Researcher: The target is a DUF4398 domain-containing protein from Pseudomonas: MKTSPAVTHPKSLLAALALGGTLLLTGCAGNPPTEQFAVTNTVVKSAVAAGGPEYAPVPMKAAQDKLAAAESLLRDDQYEQARMMAEQAEWDARVAERTALATKAQKTLQDSQQGVQQIREEGARTPIIVQ

The starting binder is a nanobody, numbered sequentially along its chain: QVQLQESGGGLVQAGGSLRLSCAASGSISSLFLMDWDRQAPGKQRELVATIFSGGVTIYADSVKGRFTISRDNAKNTVYLQMNSLKPEDTAVYYCNALNDPSSDDPGVYWGQGTQVTVSS

Predicted starting complex, target first:
């Protein structure tokens, strides 16, 4: 008979995010979450303008779909659910925007490197004299 | 595809009214939402009002009860009726729109902006 002590995982330390200094009064019944929608609308538009549909299509589509779902929930007076969905759309849009900007910058660098390499190859060739 | 052009800005005394118009050169019935944003000198651009394709409207707290967004699909135009104007409302106002996400052209469209100046 062997008794092994149960493997006990230490309790996960719940990191309390203390954002209590500025209370956001959103998402309660009877209070439309207009502040969250204002942020989300702005960030989604910014992500589209940054090239999200082209350069970050997965998070961009997620953001747009969640914003549409949030609007539908808002139309049905599901304010807390609408607020949560709009917040998720905001996060996906921020990912889309940052990804799109990074991808565009990398493509621009790659195009410049190809241009420099092509100039070096052309400069190394002796021109053919055409009669 | 959709081009937006704002009009109706200007100089007005505090307590006065202005009506901004945003005329579209394409159908606005395919747009998911249309907004009015504003940007005062040295400040971040902020949302003023939204109208979704389903008719839901949203207003910034600073303009609730004073501003009204509406649209007229027959005229391809979105309006912002601005009443009880305050000097704090001084800004460039931008009309913008987000296309339906199921569209083949998933874009955002911006107007050039119209200046509103409210004198005390």
């Amino acid at each position: 008979m062997k008794t092994s002590p149960a493997v006990t995982h230490p309790k996960s330390l719940l990191a309390a995010l203390a954002l209590g200094g500025t209370l956001l009064l959103t998402g309660c019944a009877g209070n439309p979450p207009t502040e969250q929608f204002a942020v989300t609308n702005t960030v989604v538009k910014s992500a589209v303008a940054a090239g999200g549909p082209e350069y970050a299509p997965v998070p961009m589509k997620a953001a747009q779909d969640k914003l549409a779902a949030a609007e539908s929930l808002l139309r049905d007076d599901q304010y807390e659910q609408a607020r949560m969905m709009a917040e998720q759309a905001e996060w996906d849009a921020r990912v889309a925007e940052r990804t799109a900007l990074a991808t565009k910058a990398q493509k621009t660098l790659q195009d410049s490197q190809q241009g420099v390499q092509q100039i070096r190859e052309e400069g190394a060739r002796t021109p053919i004299i055409v009669q | 595809q959709v081009q937006l052009q704002e009009s109706g800005g200007g100089l007005v005394q505090a307590g006065g009214s202005l009506r901004l118009s945003c005329a579209a050169s394409g159908s606005i019935s395919s747009l998911f939402l249309m907004d009015w944003d504003r940007q005062a000198p040295g400040k971040q651009r902020e949302l003023v009002a939204t109208i979704f394709s389903g008719g839901v409207t949203i207003y910034a707290d600073s303009v609730k009860g004073r501003f009204t967004i509406s649209r007229d699909n027959a005229k391809n135009t979105v309006y912002l009726q601005m009443n009880s104007l305050k000097p704090e409302d001084t800004a460039v106002y931008y009309c913008n729109a987000l296309n339906d996400p199921s569209s083949d052209d998933p874009g955002v469209y911006w107007g050039q902006g119209t200046q509103v100046t409210v004198s005390s």

Modeller: All structures and binding effects here are predictions, not experimental findings.

Researcher: In the binder's CDR2, Gly54 grazes target Glu71 and Arg75. Does glycine 54 to tyrosine do anything to binding at all?

Modeller: Yes, it greatly weakens predicted binding, so the starting design remains the current lead. No reliable bound arrangement emerges. There may be too little room for a ring beside the target helix.

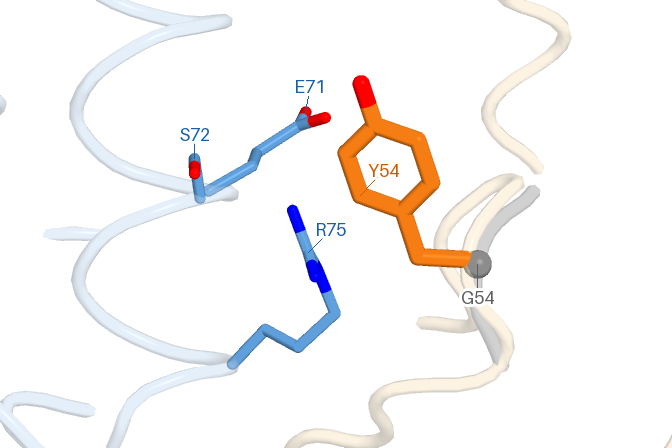
Glycine 54 to tyrosine, with the old residue gray, the new one orange, and target Glu71, Ser72 and Arg75 blue. Dashes in these pictures mark polar contacts in a single prediction; some don't hold up in repeat predictions, and the text doesn't count them.

Researcher: Val108 in CDR3 rests against target Lys45, Val48 and Ala49. Would valine 108 to leucine help or hurt?

Modeller: Neither, really, in the prediction, so valine stays. Leucine still meets Lys45 and Val48 but loses Ala49, and binder Pro106 leaves target Pro53. Either aliphatic side chain seems adequate.

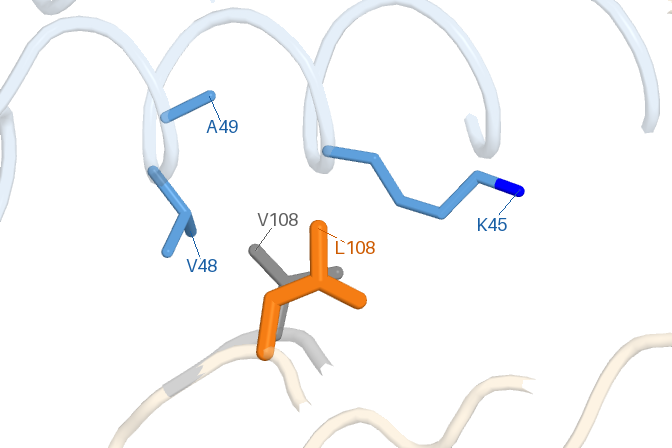
Valine 108 to leucine, beside target Lys45, Val48 and Ala49.

Researcher: Asn99 in CDR3 has no lasting target contact. Does asparagine 99 to serine make the association less stable?

Modeller: No, the modelled association becomes more stable, and this mutant becomes the current lead. Serine has no lasting contact either, so contacts don't explain the gain.

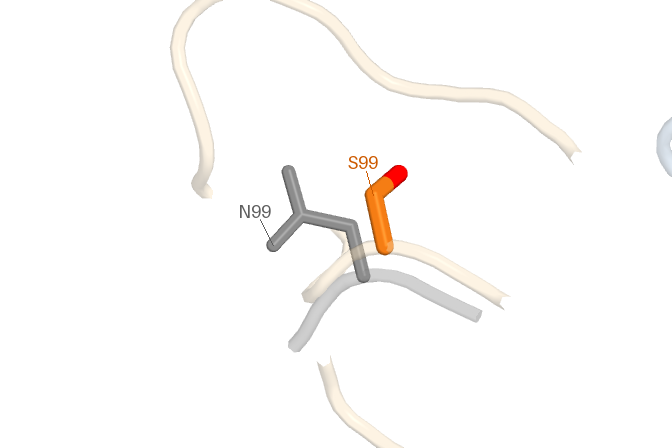
Asparagine 99 to serine, with no target residue close enough to draw.

Researcher: Ile58 in CDR2 lies against target Thr34, Phe37 and Leu74. Does isoleucine 58 to leucine strengthen or weaken the complex?

Modeller: It is predicted to strengthen it, and the mutation is kept. Leucine gives up Thr34 but holds Phe37 and Leu74. Binder Asp35 gains a hydrogen bond to target Asn41, while binder Phe52 loses target Leu67. Branching farther from the backbone may fit this hydrophobic patch better.

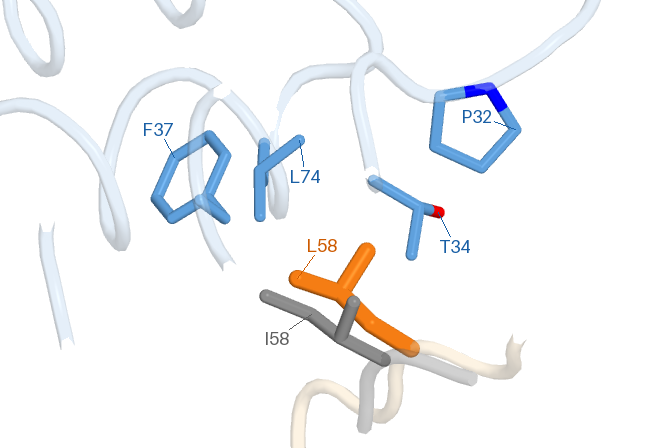
Isoleucine 58 to leucine, beside target Pro32, Thr34, Phe37 and Leu74.

Researcher: Binder Leu58 now covers that Phe37 and Leu74 patch. Is leucine 58 to proline affinity-enhancing, affinity-reducing or neutral?

Modeller: Strongly affinity-reducing, as computed, so leucine stays. The binder shifts, putting proline against target Thr34 and Ala38. Binder Asp37 gains a salt bridge to target Lys45, and binder Ser53 hydrogen-bonds to target Glu71, but binder Val56 and Leu98 lose packing. Proline probably cannot fill leucine's space and may distort the backbone.

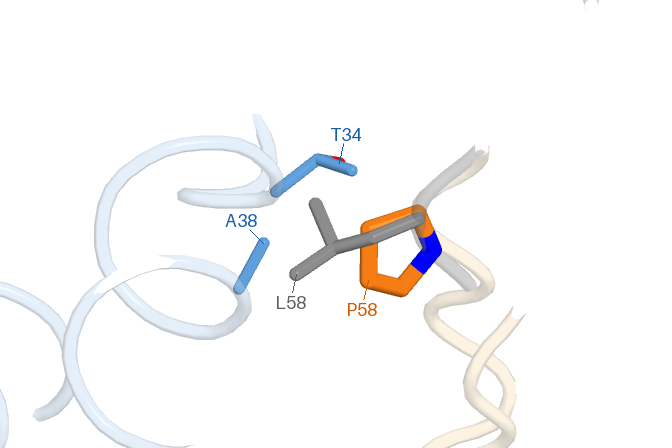
Leucine 58 to proline near target Thr34 and Ala38, with the old binder overlaid on the new pose.

Researcher: Ser103 in CDR3 makes no consistent target contact. If we change serine 103 to proline, do we lose affinity?

Modeller: No, predicted affinity holds about level, and the current lead is unchanged. Proline doesn't engage the target either, though binder Leu98 picks up target Val44 and binder Val108 meets target Ala49. This loop position apparently tolerates a restricted backbone.

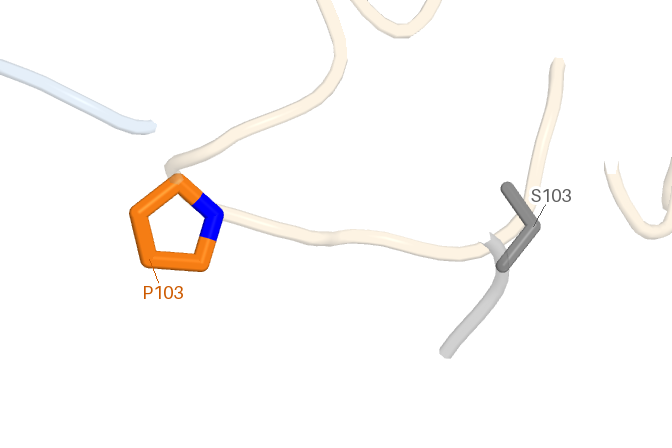
Serine 103 to proline, with the old binder overlaid on the new pose and no target residue nearby.

Researcher: Its neighbour Ser102 also lacks a regular target partner. Does serine 102 to asparagine affect binding at all?

Modeller: Not really. It is predicted to be neutral and isn't adopted. Asparagine finds no partner either, which may be why this polar swap matters little.

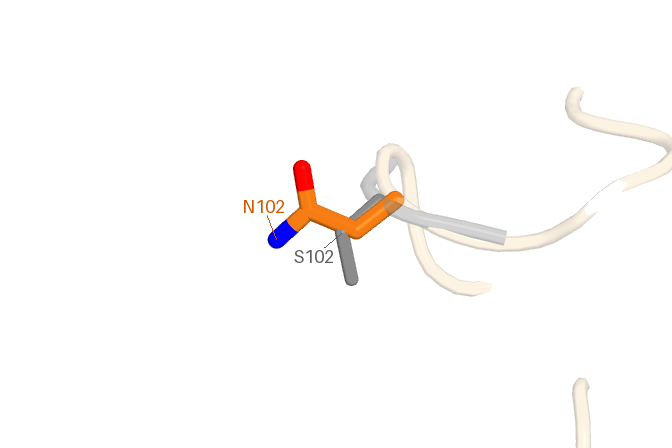
Serine 102 to asparagine, with no target residue nearby.

Researcher: The next mutant combines leucine 33 to tyrosine, glycine 54 to aspartate, leucine 58 to isoleucine and asparagine 96 to leucine. Leu33 in CDR1 brushes target Asn41 and Leu67, and Gly54 has a backbone hydrogen bond with target Arg75. Leu58 covers target Phe37 and Leu74, while Asn96 in CDR3 touches and hydrogen-bonds to target Lys45. Would these help or hurt?

Modeller: They are expected to hurt badly, and none is kept. No credible complex emerges. Leucine cannot reproduce the asparagine side chain's hydrogen bonding, and isoleucine already fared worse at 58, but the blame can't be assigned to one mutation.

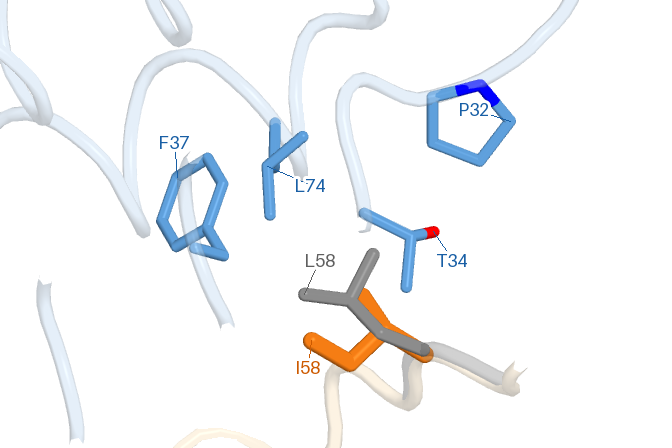
Leucine 58 to isoleucine, with the mutant overlaid on the earlier pose near target Pro32, Thr34, Phe37 and Leu74.

Researcher: Leu31 in CDR1 has no persistent target contact. Does leucine 31 to phenylalanine destabilize the association?

Modeller: No, computed stability is about the same, and the current lead stands. The ring doesn't settle against the target, so its extra hydrophobic surface probably goes unused.

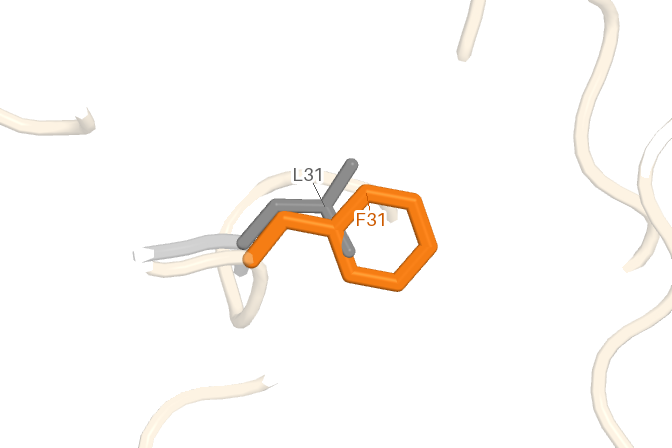
Leucine 31 to phenylalanine, with no target residue nearby.

Researcher: Phe52 in CDR2 sits against target Phe37 and Glu71. Does phenylalanine 52 to glycine strengthen or weaken the complex?

Modeller: It greatly weakens the modelled complex and is dropped. Glycine only skims Glu71, and binder Asp35 and Thr50 lose their hydrogen bonds to target Asn41. New packing by binder Leu33, Leu58 and Leu98 doesn't compensate. The ring likely fills space between the target's helices.

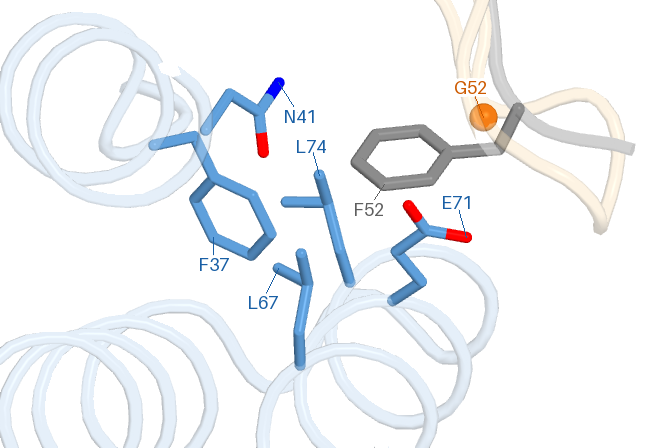
Phenylalanine 52 to glycine, beside target Phe37, Asn41, Leu67, Glu71 and Leu74.

Researcher: Take phenylalanine 32 to leucine, leucine 33 to tryptophan, leucine 58 to arginine and leucine 98 to phenylalanine together. In CDR1, Phe32 meets target Leu67 and Ala68, and Leu33 grazes target Asn41 and Leu67. Leu58 covers target Phe37 and Leu74, and Leu98 in CDR3 meets target Val48. How would you classify this mutant?

Modeller: As sharply affinity-reducing in the prediction, so it is discarded. The binder can't be placed reliably. Charge on a hydrophobic patch or crowding by larger rings could contribute, but these effects aren't separated.

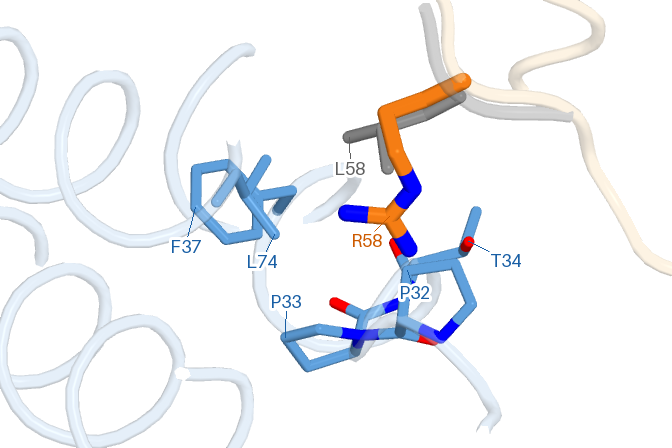
Leucine 58 to arginine, with the mutant overlaid on the earlier pose near target Pro32, Pro33, Thr34, Phe37 and Leu74.

Researcher: If we change just leucine 98 to alanine, trimming the side chain on target Val48, do we lose affinity?

Modeller: No, predicted affinity is roughly kept, and the current lead stays. Alanine merely brushes target Lys45. Binder Phe32 loses its packing, as does binder Asn96, but binder Leu33 settles against target Asn41, Lys45 and Leu67, perhaps compensating.

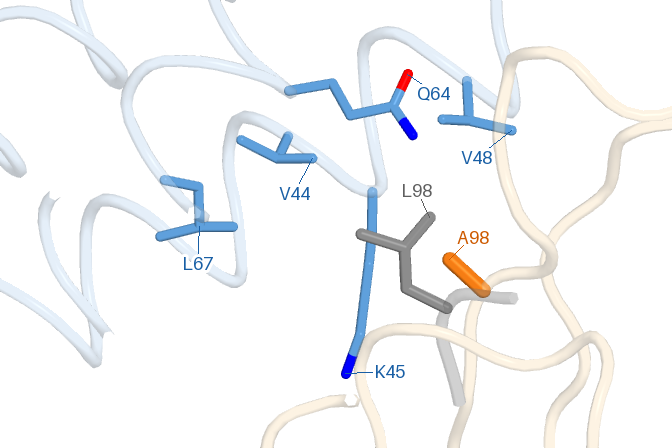
Leucine 98 to alanine, beside target Val44, Lys45, Val48, Gln64 and Leu67.

Researcher: Now combine leucine 31 to phenylalanine and methionine 34 to valine in CDR1 with aspartate 100 to asparagine and serine 102 to asparagine in CDR3. None of the old residues consistently touches the target. Does this do anything to binding?

Modeller: Yes, it strengthens predicted binding, and this mutant becomes the current lead. The new residues don't engage the target either, so contacts offer no explanation. The mutations at 31 and 102 were neutral alone, which suggests a role for 34, 100 or the combination.

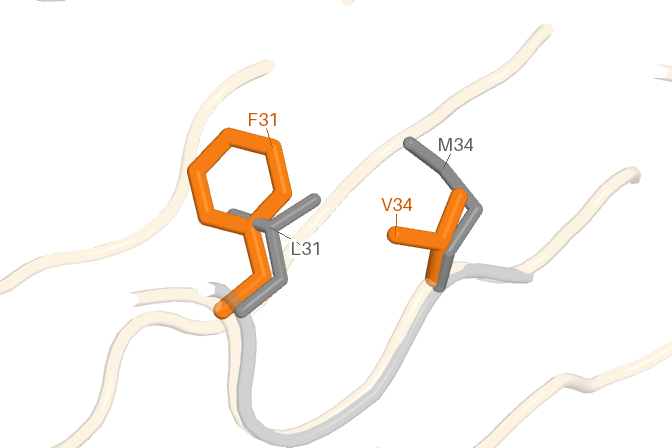
Leucine 31 to phenylalanine and methionine 34 to valine, with no target residue nearby.

Researcher: Binder Leu33 still lightly touches target Asn41 and Leu67. Would leucine 33 to proline help or hurt?

Modeller: It is predicted to hurt severely, so leucine stays. Proline actually packs against both residues, and binder Pro106 meets target Pro53, but binder Phe32 loses target Leu67. Proline may bend CDR1 unfavorably.

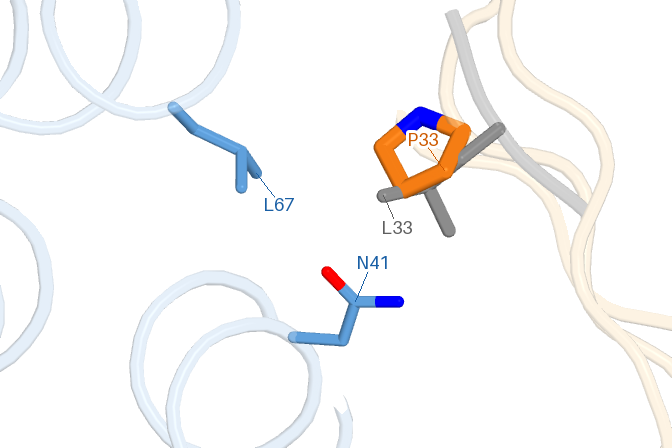
Leucine 33 to proline, beside target Asn41 and Leu67.

Researcher: In the current lead, Phe52 still rests on target Phe37 and Glu71. Does phenylalanine 52 to glycine make this association less stable?

Modeller: Yes, far less stable as modelled, and phenylalanine stays. Glycine again only skims Glu71. Binder Leu33 gains packing on target Asn41, and binder Ser53 a backbone hydrogen bond with target Glu71, but these apparently can't replace the ring.

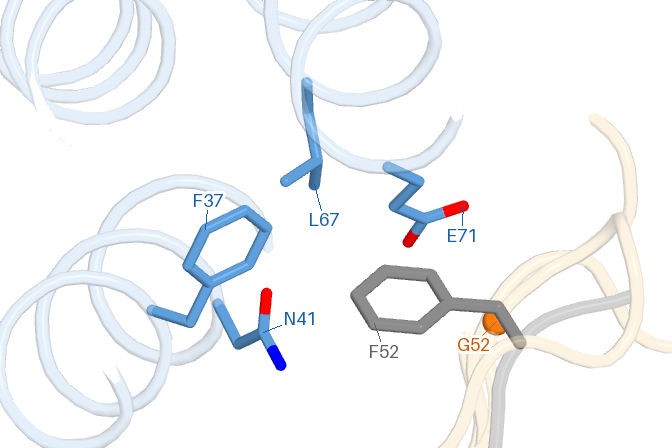
Phenylalanine 52 to glycine, beside target Phe37, Asn41, Leu67 and Glu71.

Researcher: Consider valine 56 to isoleucine, leucine 58 to isoleucine, leucine 98 to phenylalanine and serine 99 to proline. In CDR2, Val56 lies against target Glu71, Leu74 and Arg75, and Leu58 against target Phe37 and Leu74. Leu98 now just grazes target Val44, Lys45, Val48 and Gln64, and binder Ser99 also brushes that glutamine. Does the set strengthen or weaken the complex?

Modeller: It greatly weakens the predicted complex and isn't kept. Without a trustworthy pose, the cause is uncertain. Crowding in CDR2 and a constrained CDR3 are both possible.

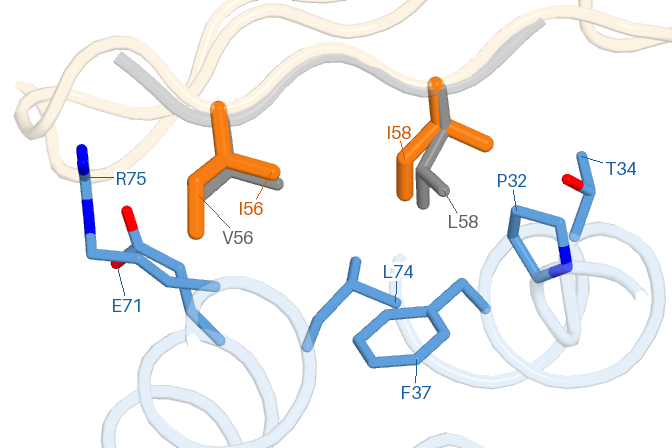
Valine 56 to isoleucine and leucine 58 to isoleucine, overlaid on the earlier pose near target Phe37, Glu71, Leu74 and Arg75.

Researcher: Which design is best overall?

Modeller: The current lead, carrying Phe31, Val34, Leu58, Ser99, Asn100 and Asn102. It is predicted to bind far better than the start, with a confidently modelled interface: QVQLQESGGGLVQAGGSLRLSCAASGSISSFFLVDWDRQAPGKQRELVATIFSGGVTLYADSVKGRFTISRDNAKNTVYLQMNSLKPEDTAVYYCNALSNPNSDDPGVYWGQGTQVTVSS

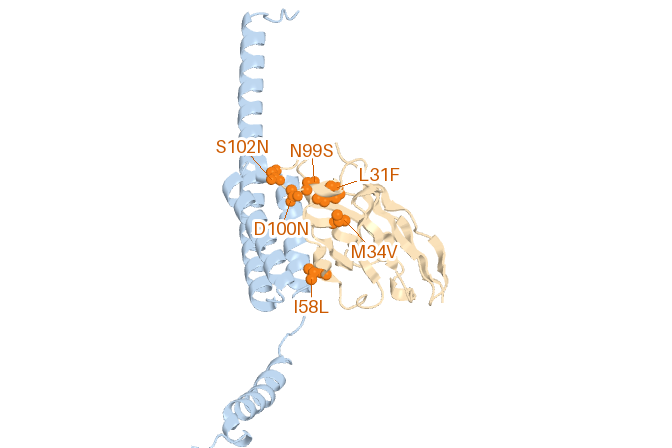
The final complex, with the target pale blue, the binder pale orange and side chains that differ from the start as orange spheres.

Researcher: What does this target want from a binder?

Modeller: The predictions favor hydrophobic cover for its helices, most clearly a ring at binder 52 against target Phe37 and Glu71, and leucine at binder 58 against target Phe37 and Leu74. Binder Phe32 and Val56 extend that cover.

The best design also offers polar partners. Binder Asp35 and Thr50 hydrogen-bond to target Asn41, while target Lys45 forms a salt bridge with binder Asp35 and a hydrogen bond with binder Asn96, though no mutant tests these alone. Binder 108 accepts valine or leucine, 98 tolerates alanine, and mutations away from the contacts can help.

The predictions argue against removing the ring at binder 52, placing tyrosine at 54, or putting proline at 33 or 58, even where new contacts appear.